The target was an NlpC/P60 domain-containing protein from Actinomycetota, a member of a family best known for enzymes that cut bacterial cell-wall peptides. The sequence used may be one domain of a longer protein. The binder was a nanobody of 119 residues. Both chains were numbered sequentially from their first residue.

Target sequence: MQQPEVVPPGQRAAHIALRAVGVPYRWGGESPESGFDCSGLVRWAYGRIGIDLPHSSYALYGEGRRVAESRLESGDVLFFEGLGHVGLYLGRGRMVHAPQSGRSVEVVHLGIGSLGYGGQLIGARRFAPT

Starting design: QVQLVESGGGLVQAGGTLKLSCAASGSISQSEETAWYRQAPGKQRELVASIFDGGDLFYADSVKGRFTISKDNAENTLYLRMNSLKPEDTAVYYCKAEVLVGGVFLDYWGQGTQVTVSS

Folding the sequences together gives this model.
């Protein structure tokens, strides 16, 4: 009989964000019904596990625990584009994010490539308890 | 406590169809998420498809349009119907149920069922 595994809260938040894949981007949006902008998706996912985050990528960067790129875990919030863009790390070099107007929430690989997100990682923050 | 048992794996030629079943000993209708994962030799386990507690679905890009996840709450069973199978779908397929118990998220895993797709 296999014993259950405890799921870290950050991993749960990242997985909740997968529910939003296909929801259109909307500036100022923070729900599946209204659509999402980048920080709205992060706020929504963490809100579903009881963690109240600001709807602002700049405010998110000032909060949470700093995480080195070599120590990323699922649920870490990744910052790009002069702190103007964020996504949720899924592990294995992937993230889920609300990219921009005219597109929808999507999963991308981090790095250079035709299917990859090429933005320079500025930093990462961890909001979930250890 | 939930126990999960996968069945329906086997050897199939490319282009073929299989339907995997995951029988649960506890109710999965109350689960936060039920999902199929797979692990090919030498690779990490990867998410294939999920059903969330509200009925929302997720599919990995590599299987979208070919695989269908479903569950039958009366039968307490999760399914994965796999069409247009490719050799790269060869893996051990695992069923997962995630539940919230006493404020803690718990993942229950099945033992896995082998799917082999020959060219």
């Amino acid at each position: 009989m296999q014993q259950p595994e405890v799921v870290p809260p950050g991993q749960r938040a990242a997985h909740i964000a997968l529910r939003a894949v296909g929801v259109p981007y909307r500036w100022g949006g923070e729900s599946p019904e209204s659509g999402f902008d980048c920080s709205g998706l992060v706020r929504w996912a963490y809100g579903r596990i009881g963690i109240d985050l600001p709807h602002s990528s700049y405010a998110l960067y000032g909060e949470g625990r700093r995480v080195a790129e070599s120590r990323l875990e699922s649920g870490d919030v990744l910052f790009f584009e002069g702190l103007g863009h964020v996504g949720l790390y899924l592990g294995r070099g992937r993230m889920v994010h609300a990219p921009q107007s005219g597109r929808s929430v999507e999963v991308v690989h981090l790095g250079i490539g035709s299917l990859g997100y090429g933005g320079q990682l500025i930093g990462a923050r961890r909001f979930a308890p250890t | 406590q939930v126990q999960l048992v996968e069945s329906g794996g086997g050897l199939v030629q490319a282009g073929g169809t299989l339907k995997l079943s995951c029988a649960a000993s506890g109710s999965i209708s109350q689960s936060e998420e039920t999902a199929w994962y797979r692990q090919a030799p030498g690779k990490q386990r990867e998410l294939v498809a999920s059903i969330f507690d509200g009925g929302d679905l997720f599919y990995a890009d590599s299987v979208k349009g070919r695989f269908t996840i479903s569950k039958d709450n009366a039968e307490n069973t999760l399914y994965l119907r796999m069409n247009s199978l490719k050799p790269e779908d060869t893996a051990v397929y695992y069923c997962k149920a995630e539940v919230l118990v006493g404020g803690v998220f718990l993942d229950y895993w099945g033992q896995g069922t082998q799917v082999t797709v020959s060219s």

All structures and outcomes below were computed; the changes in binding are predictions, and none was measured.

In its modelled pose, the starting design sat on the target's N-terminal segment and the arginine-bearing helix that follows it. Binder E32, E33 and E98 formed salt bridges with target R12, while D53 and D56 did so with target R19. F52 packed against H15 and R19, and F58 against L18 and V21. In CDR3, F105 and D107 made backbone H-bonds with target V7 and E5, and V104, L106 and Y108 covered target P4 and V6. Each variant below was built on the best design so far, called the reference.

Variant 1: positions 52, 58 and 107

According to the structural model, F52→W, F58→Q and D107→F together decreased binding to the target. The reference was unchanged. In it, F52 and F58 of CDR2 packed on the target helix, and D107 of CDR3 paired through its backbone with E5 and touched V7. The variant's pose was too uncertain to say what replaced these contacts. One plausible factor was F58→Q, which put a polar side chain where a greasy one had been packed.

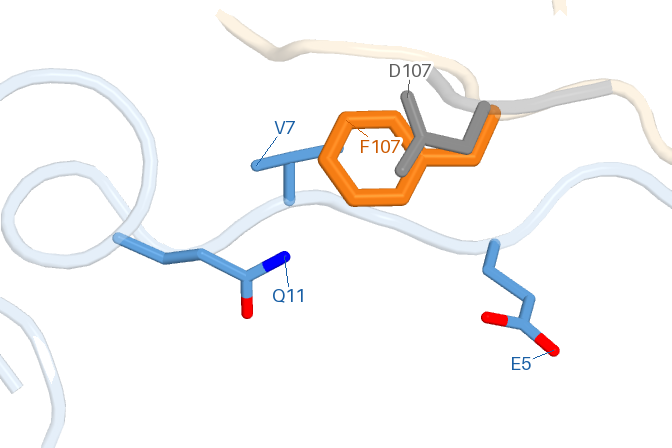
Close-up of D107→F laid onto the earlier pose, near target E5, V7 and Q11, with the old side chain gray, the new one orange and the target's residues blue. Only one of the repeated predictions is pictured each time, with dashes for its possible hydrogen bonds; a bond that most other predictions lack is treated as absent in the text.

Variant 2: positions 32, 53 and 107

Against the target, the variant with E32→N, D53→R and D107→N was predicted to perform better than the reference, and all three edits were carried forward. The pose shifted. In CDR1, N32 exchanged a salt bridge with R12 for an H-bond to the backbone of R48. In CDR2, R53 gave up the salt bridge with R19 and found no steady partner, but E33 now reached R19. N107 kept the backbone H-bond with E5 and added one to its side chain. Asparagine probably suited this spot because, unlike aspartate, it brings no negative charge up to the target's glutamate.

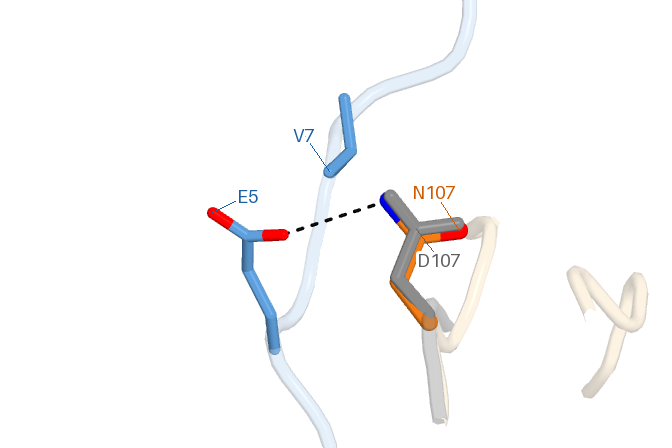
Close-up of D107→N, with the old binder laid onto the new pose, beside target E5 and V7.

Variant 3: positions 56, 58 and 106

If D56→E, F58→I and L106→E are tested together, the variant should come out far behind the reference, which was retained. In the shifted pose, D56 formed a salt bridge with target R48, F58 packed on R19, and L106 lay against P4 and V6. No trustworthy pose emerged for the variant. The likeliest strain was L106→E, which would place a charge against a nonpolar patch, though the three edits were not separated.

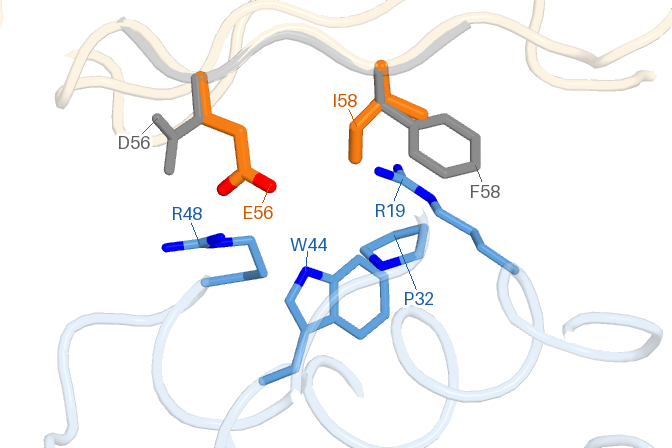
Close-up of D56→E and F58→I laid onto the earlier pose, near target R19, P32, W44 and R48.

Variant 4: positions 106 and 107

The target was modelled with the variant carrying L106→Y and N107→Y, and was predicted to associate with it less readily than with the reference, which stayed in place. Y106 still packed on P4 and V6. Y107 kept the backbone H-bond with E5, lost the side-chain H-bond to that residue, and gained packing on E5, V7 and R12 plus an H-bond to R12. The contacts, richer on balance, do not explain the decline.

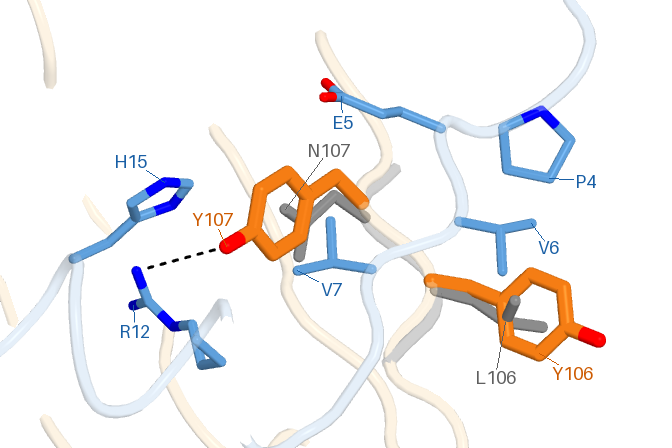
Close-up of L106→Y and N107→Y near target P4, E5, V6, V7, R12 and H15.

Variant 5: positions 105 and 107

According to the structural model, F105→V and N107→T together increased binding to the target, and both became part of the reference. V105 kept the backbone H-bond with V7 but no longer packed on R12 and I49. T107 kept only its backbone H-bond with E5. Elsewhere, S50 gained an H-bond to R19, F52 packed on R19 and L100 on I49, while V104 left V6. The smaller valine may have let neighbouring residues settle closer, but the edited positions themselves lost contacts.

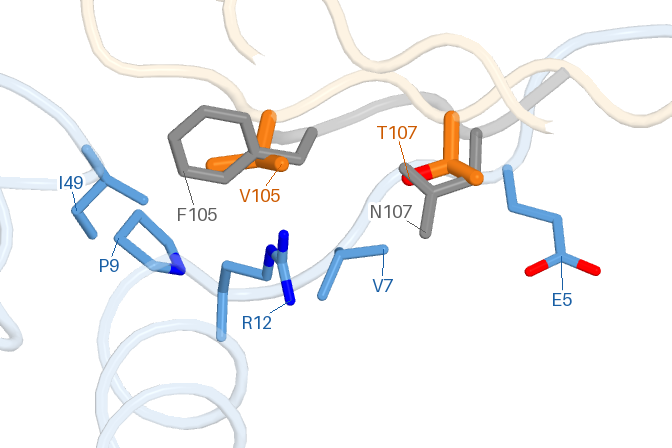
Close-up of F105→V and N107→T near target E5, V7, P9, R12 and I49.

Variant 6: positions 33 and 96

Against the target, the variant with E33→Y and K96→S was predicted to perform far worse than the reference, which was kept. E33 had formed salt bridges with both R12 and R19, whereas K96, at the base of CDR3, sat near the same arginines with a like charge. The variant's pose could not be resolved with confidence. Losing the negative charge at position 33 probably hurt, since tyrosine cannot form those salt bridges.

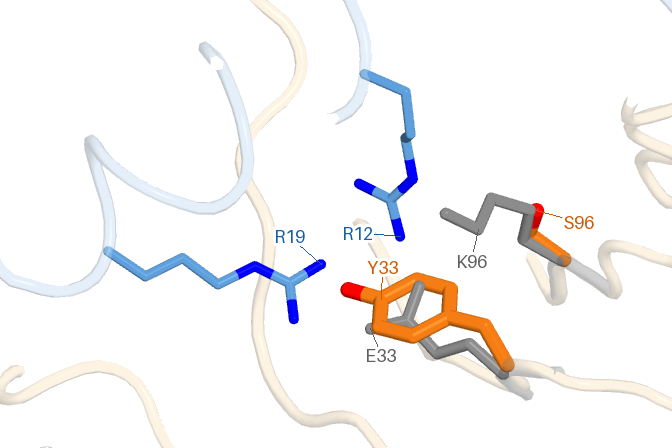
Close-up of E33→Y and K96→S laid onto the earlier pose, near target R12 and R19.

Variant 7: positions 96 and 105

If K96→I and V105→Y are tested together, the variant should come out far behind the reference, so neither was adopted. I96 had no lasting contact with the target. Y105 kept the backbone H-bond with V7, packed on P9, R12 and I49, and H-bonded to the backbone of I49. In exchange, the contacts of S50 and F52 with R19 and of L100 with I49 disappeared. The bulk of tyrosine may have displaced these neighbours, though K96→I could equally be responsible.

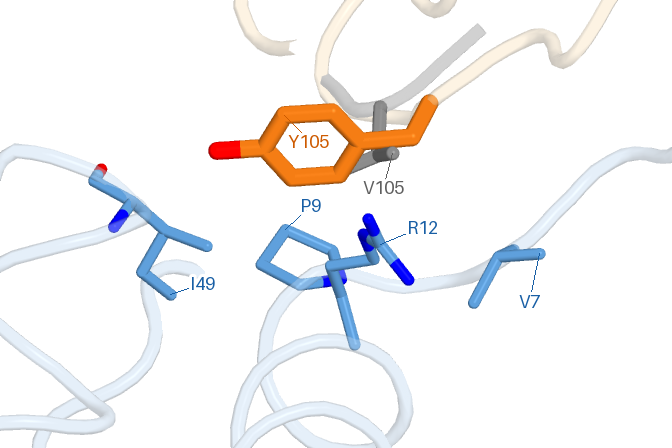
Close-up of V105→Y near target V7, P9, R12 and I49.

Variant 8: positions 98, 102 and 105

The target was modelled with the variant carrying E98→S, G102→R and V105→L, and was predicted to associate with it far less readily than with the reference, which remained. E98 had held R12 through a salt bridge; S98 held nothing steadily. R102, like the glycine before it, had no stable contact. L105 kept the backbone H-bond with V7 and packed on V7 and R12. The lost charge pairing at R12 is a reasonable partial cause.

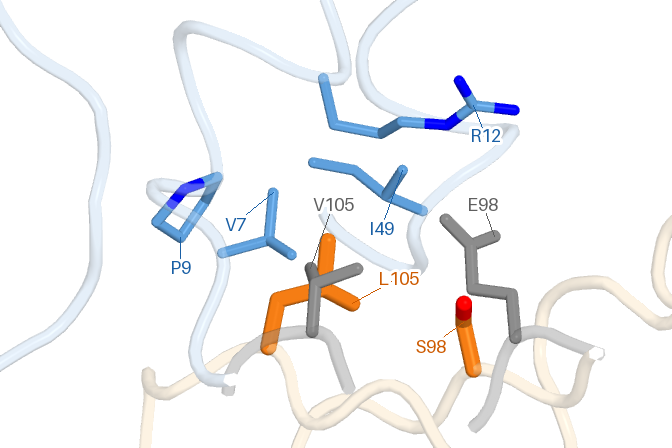
Close-up of E98→S and V105→L near target V7, P9, R12 and I49.

Variant 9: positions 52 and 100

According to the structural model, F52→P and L100→T together strongly decreased binding to the target, and the reference stood. F52 had packed on I16, R19 and R48, and L100 on I49. The variant's placement was unreliable, so its own contacts are unknown. Both edits removed nonpolar bulk, which probably weakened the packing.

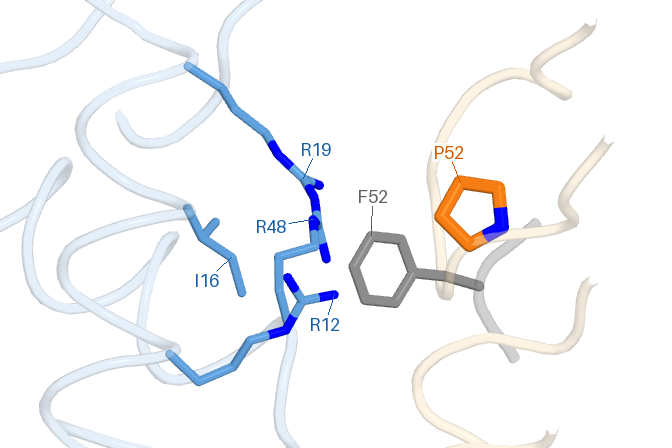
Close-up of F52→P near target R12, I16, R19 and R48.

Variant 10: positions 103 and 107

Against the target, the variant with G103→Y and T107→N was predicted to perform better than the reference, and both edits were carried forward. G103 had only grazed P9 and P129; Y103 packed on I51 and P129. N107 kept the backbone H-bond with E5 and restored the one to its side chain. V105 also gained packing on R12, while W109 lost its packing on E5. The added aromatic surface and the recovered H-bond both fit the gain, but their shares are unknown.

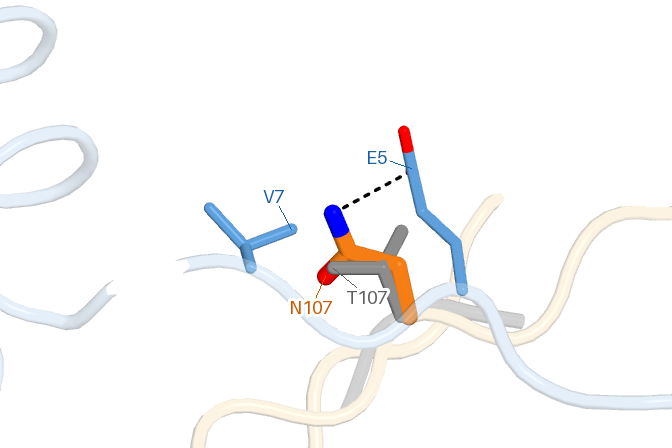
Close-up of T107→N near target E5 and V7.

Variant 11: positions 98 and 105

If E98→S and V105→F are tested together, the variant should come out ahead of the reference; both edits were adopted. S98 replaced the salt bridge with R12 by an H-bond. F105 kept the backbone H-bond with V7 and packed on P9, R12 and I49. F58 gained P32 and W44, and N32 an H-bond to R12, while F52 lost R19, D56 lost its packing on R48 and L100 lost I49. The larger nonpolar side chain at 105 may have compensated for the missing charge at 98.

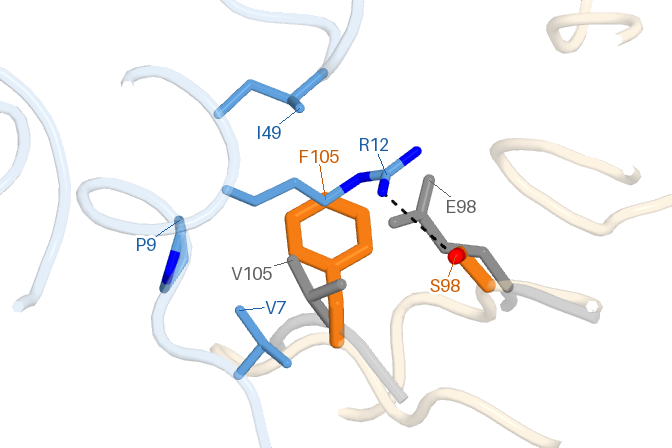
Close-up of E98→S and V105→F near target V7, P9, R12 and I49.

Variant 12: positions 58, 96 and 98

The target was modelled with the variant carrying F58→Y, K96→G and S98→N, and was predicted to associate with it far less readily than with the reference, which was retained. Y58 kept R19 but lost P32 and W44. G96 had no steady contact, and N98 kept the H-bond to R12 while also packing on it. The lost packing at 58 offers a partial explanation, perhaps because tyrosine's hydroxyl is less at home among nonpolar neighbours.

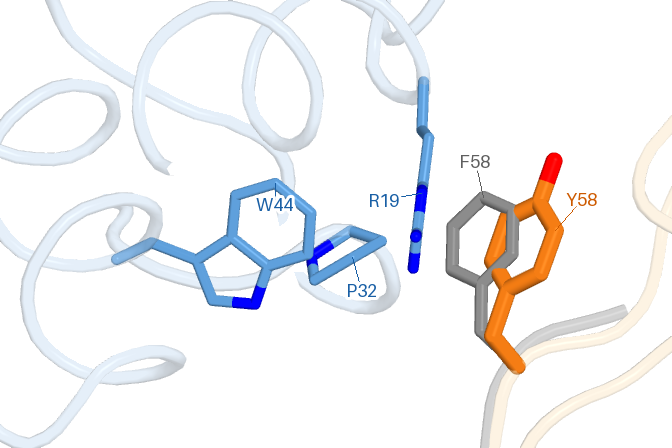
Close-up of F58→Y near target R19, P32 and W44.

Variant 13: positions 52 and 96

According to the structural model, F52→D and K96→Y together strongly decreased binding to the target, leaving the reference as it was. D52 formed a salt bridge with R48 but lost the packing on I16, and D56 lost its own salt bridge with R48. Y96 made an H-bond to R12. The new charge pair seems to have largely replaced an existing one, at the cost of aromatic packing.

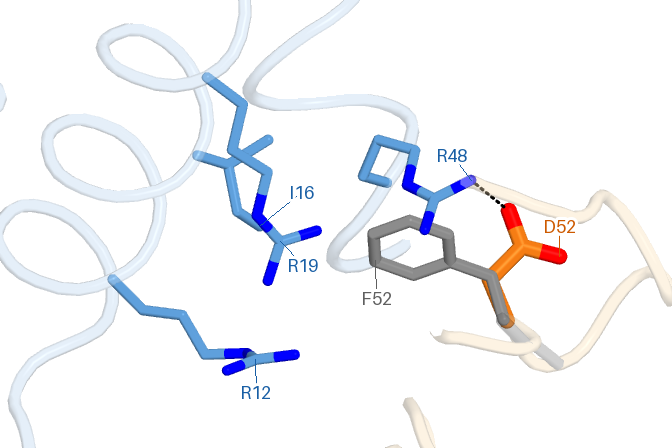
Close-up of F52→D near target R12, I16, R19 and R48.

Variant 14: positions 98 and 108

Against the target, the variant with S98→D and Y108→L was predicted to perform far worse than the reference, which was kept. S98 had H-bonded to R12, and Y108 had packed on P4. The variant gave no dependable pose. An aspartate near R12 looks favorable on charge alone, so the contacts leave the size of this loss unexplained.

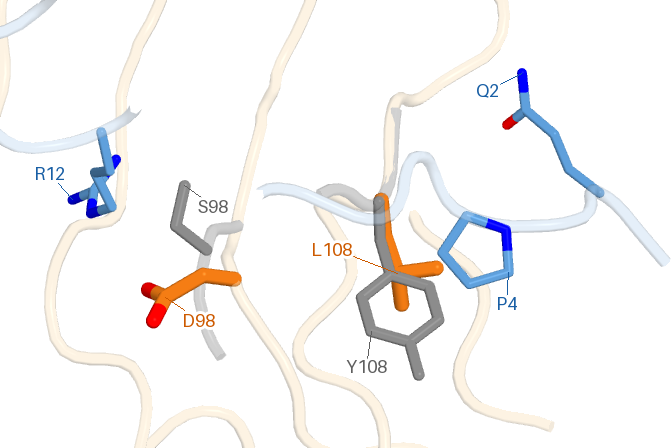
Close-up of S98→D and Y108→L laid onto the earlier pose, near target Q2, P4 and R12.

Variant 15: positions 52 and 56

If F52→L and D56→F are tested together, the variant should come out behind the reference, which again stood. L52 packed on I16, W44 and R48. F56 packed on target P32, E33, W44 and R48, but the salt bridge between D56 and R48 was gone, and F58 lost P32 and W44. The missing charge pair probably outweighed the added packing.

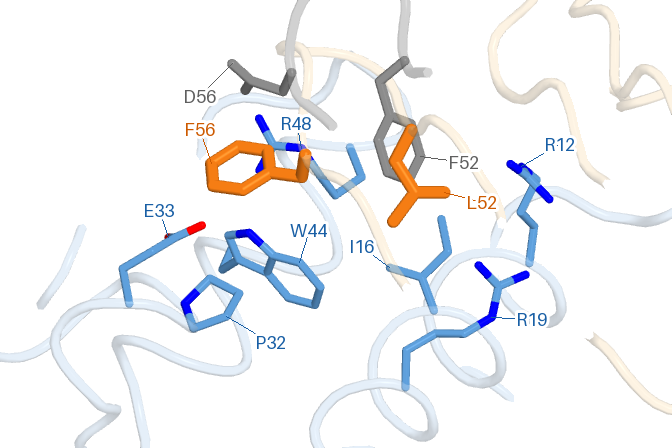
Close-up of F52→L and D56→F near target R12, I16, R19, P32, E33, W44 and R48.

The final design

The best design was therefore the variant 11 sequence, predicted to bind far better than the starting design. It differs from the start by E32→N, D53→R, E98→S, G103→Y and D107→N; position 105 had returned to phenylalanine.

Final design: QVQLVESGGGLVQAGGTLKLSCAASGSISQSNETAWYRQAPGKQRELVASIFRGGDLFYADSVKGRFTISKDNAENTLYLRMNSLKPEDTAVYYCKASVLVGYVFLNYWGQGTQVTVSS

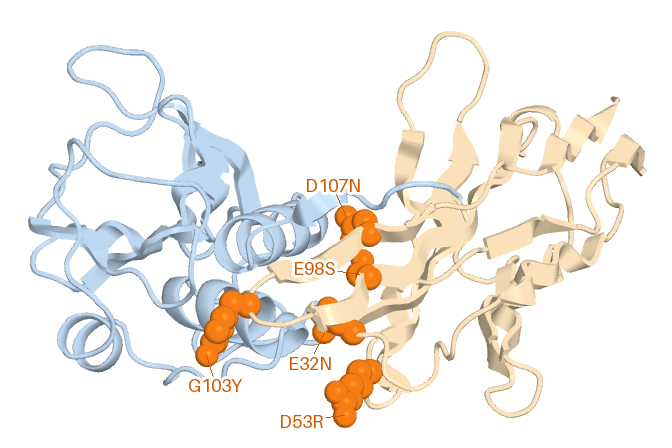
The whole final complex, with the target pale blue, the binder pale orange and the side chains that differ from the start shown as orange spheres.

What this target favors in a binder

The predictions favor a binder that pairs with the target's E5 and V7 through the backbone of CDR3 while answering the arginines at 12, 19 and 48. Every edit was tried in company, so each lesson about a single position is provisional.

Acidic side chains suit positions 33 and 56, where E33 meets R12 and R19 and D56 meets R48; their replacements came with losses. More acid was not always better: N32 and S98, both uncharged, belong to the final design and H-bond to R12, and S98→D accompanied a large loss. S98 itself appeared in both a failing and a winning combination, so its value seems to depend on its surroundings.

Positions 52 and 58 favor phenylalanine, packed on I16 and R48 and on R19, P32 and W44 respectively. No substitute tried at either was in an improved variant. Position 105 accepted valine or phenylalanine in improving variants, whereas tyrosine and leucine appeared in poor ones. L106 and Y108 are best left to cover P4, and a charge at 106 is best avoided.

At 107, asparagine can H-bond to E5 through both backbone and side chain; threonine was also tolerated, while phenylalanine and tyrosine came with losses. Tyrosine at 103 arrived with a gain, but its packing is not among the confident contacts of the final complex. K96 is a caution: it sits near like-charged R12 and R19, yet all four variants that replaced it fell far behind, so it is safer kept, for reasons the contacts do not reveal.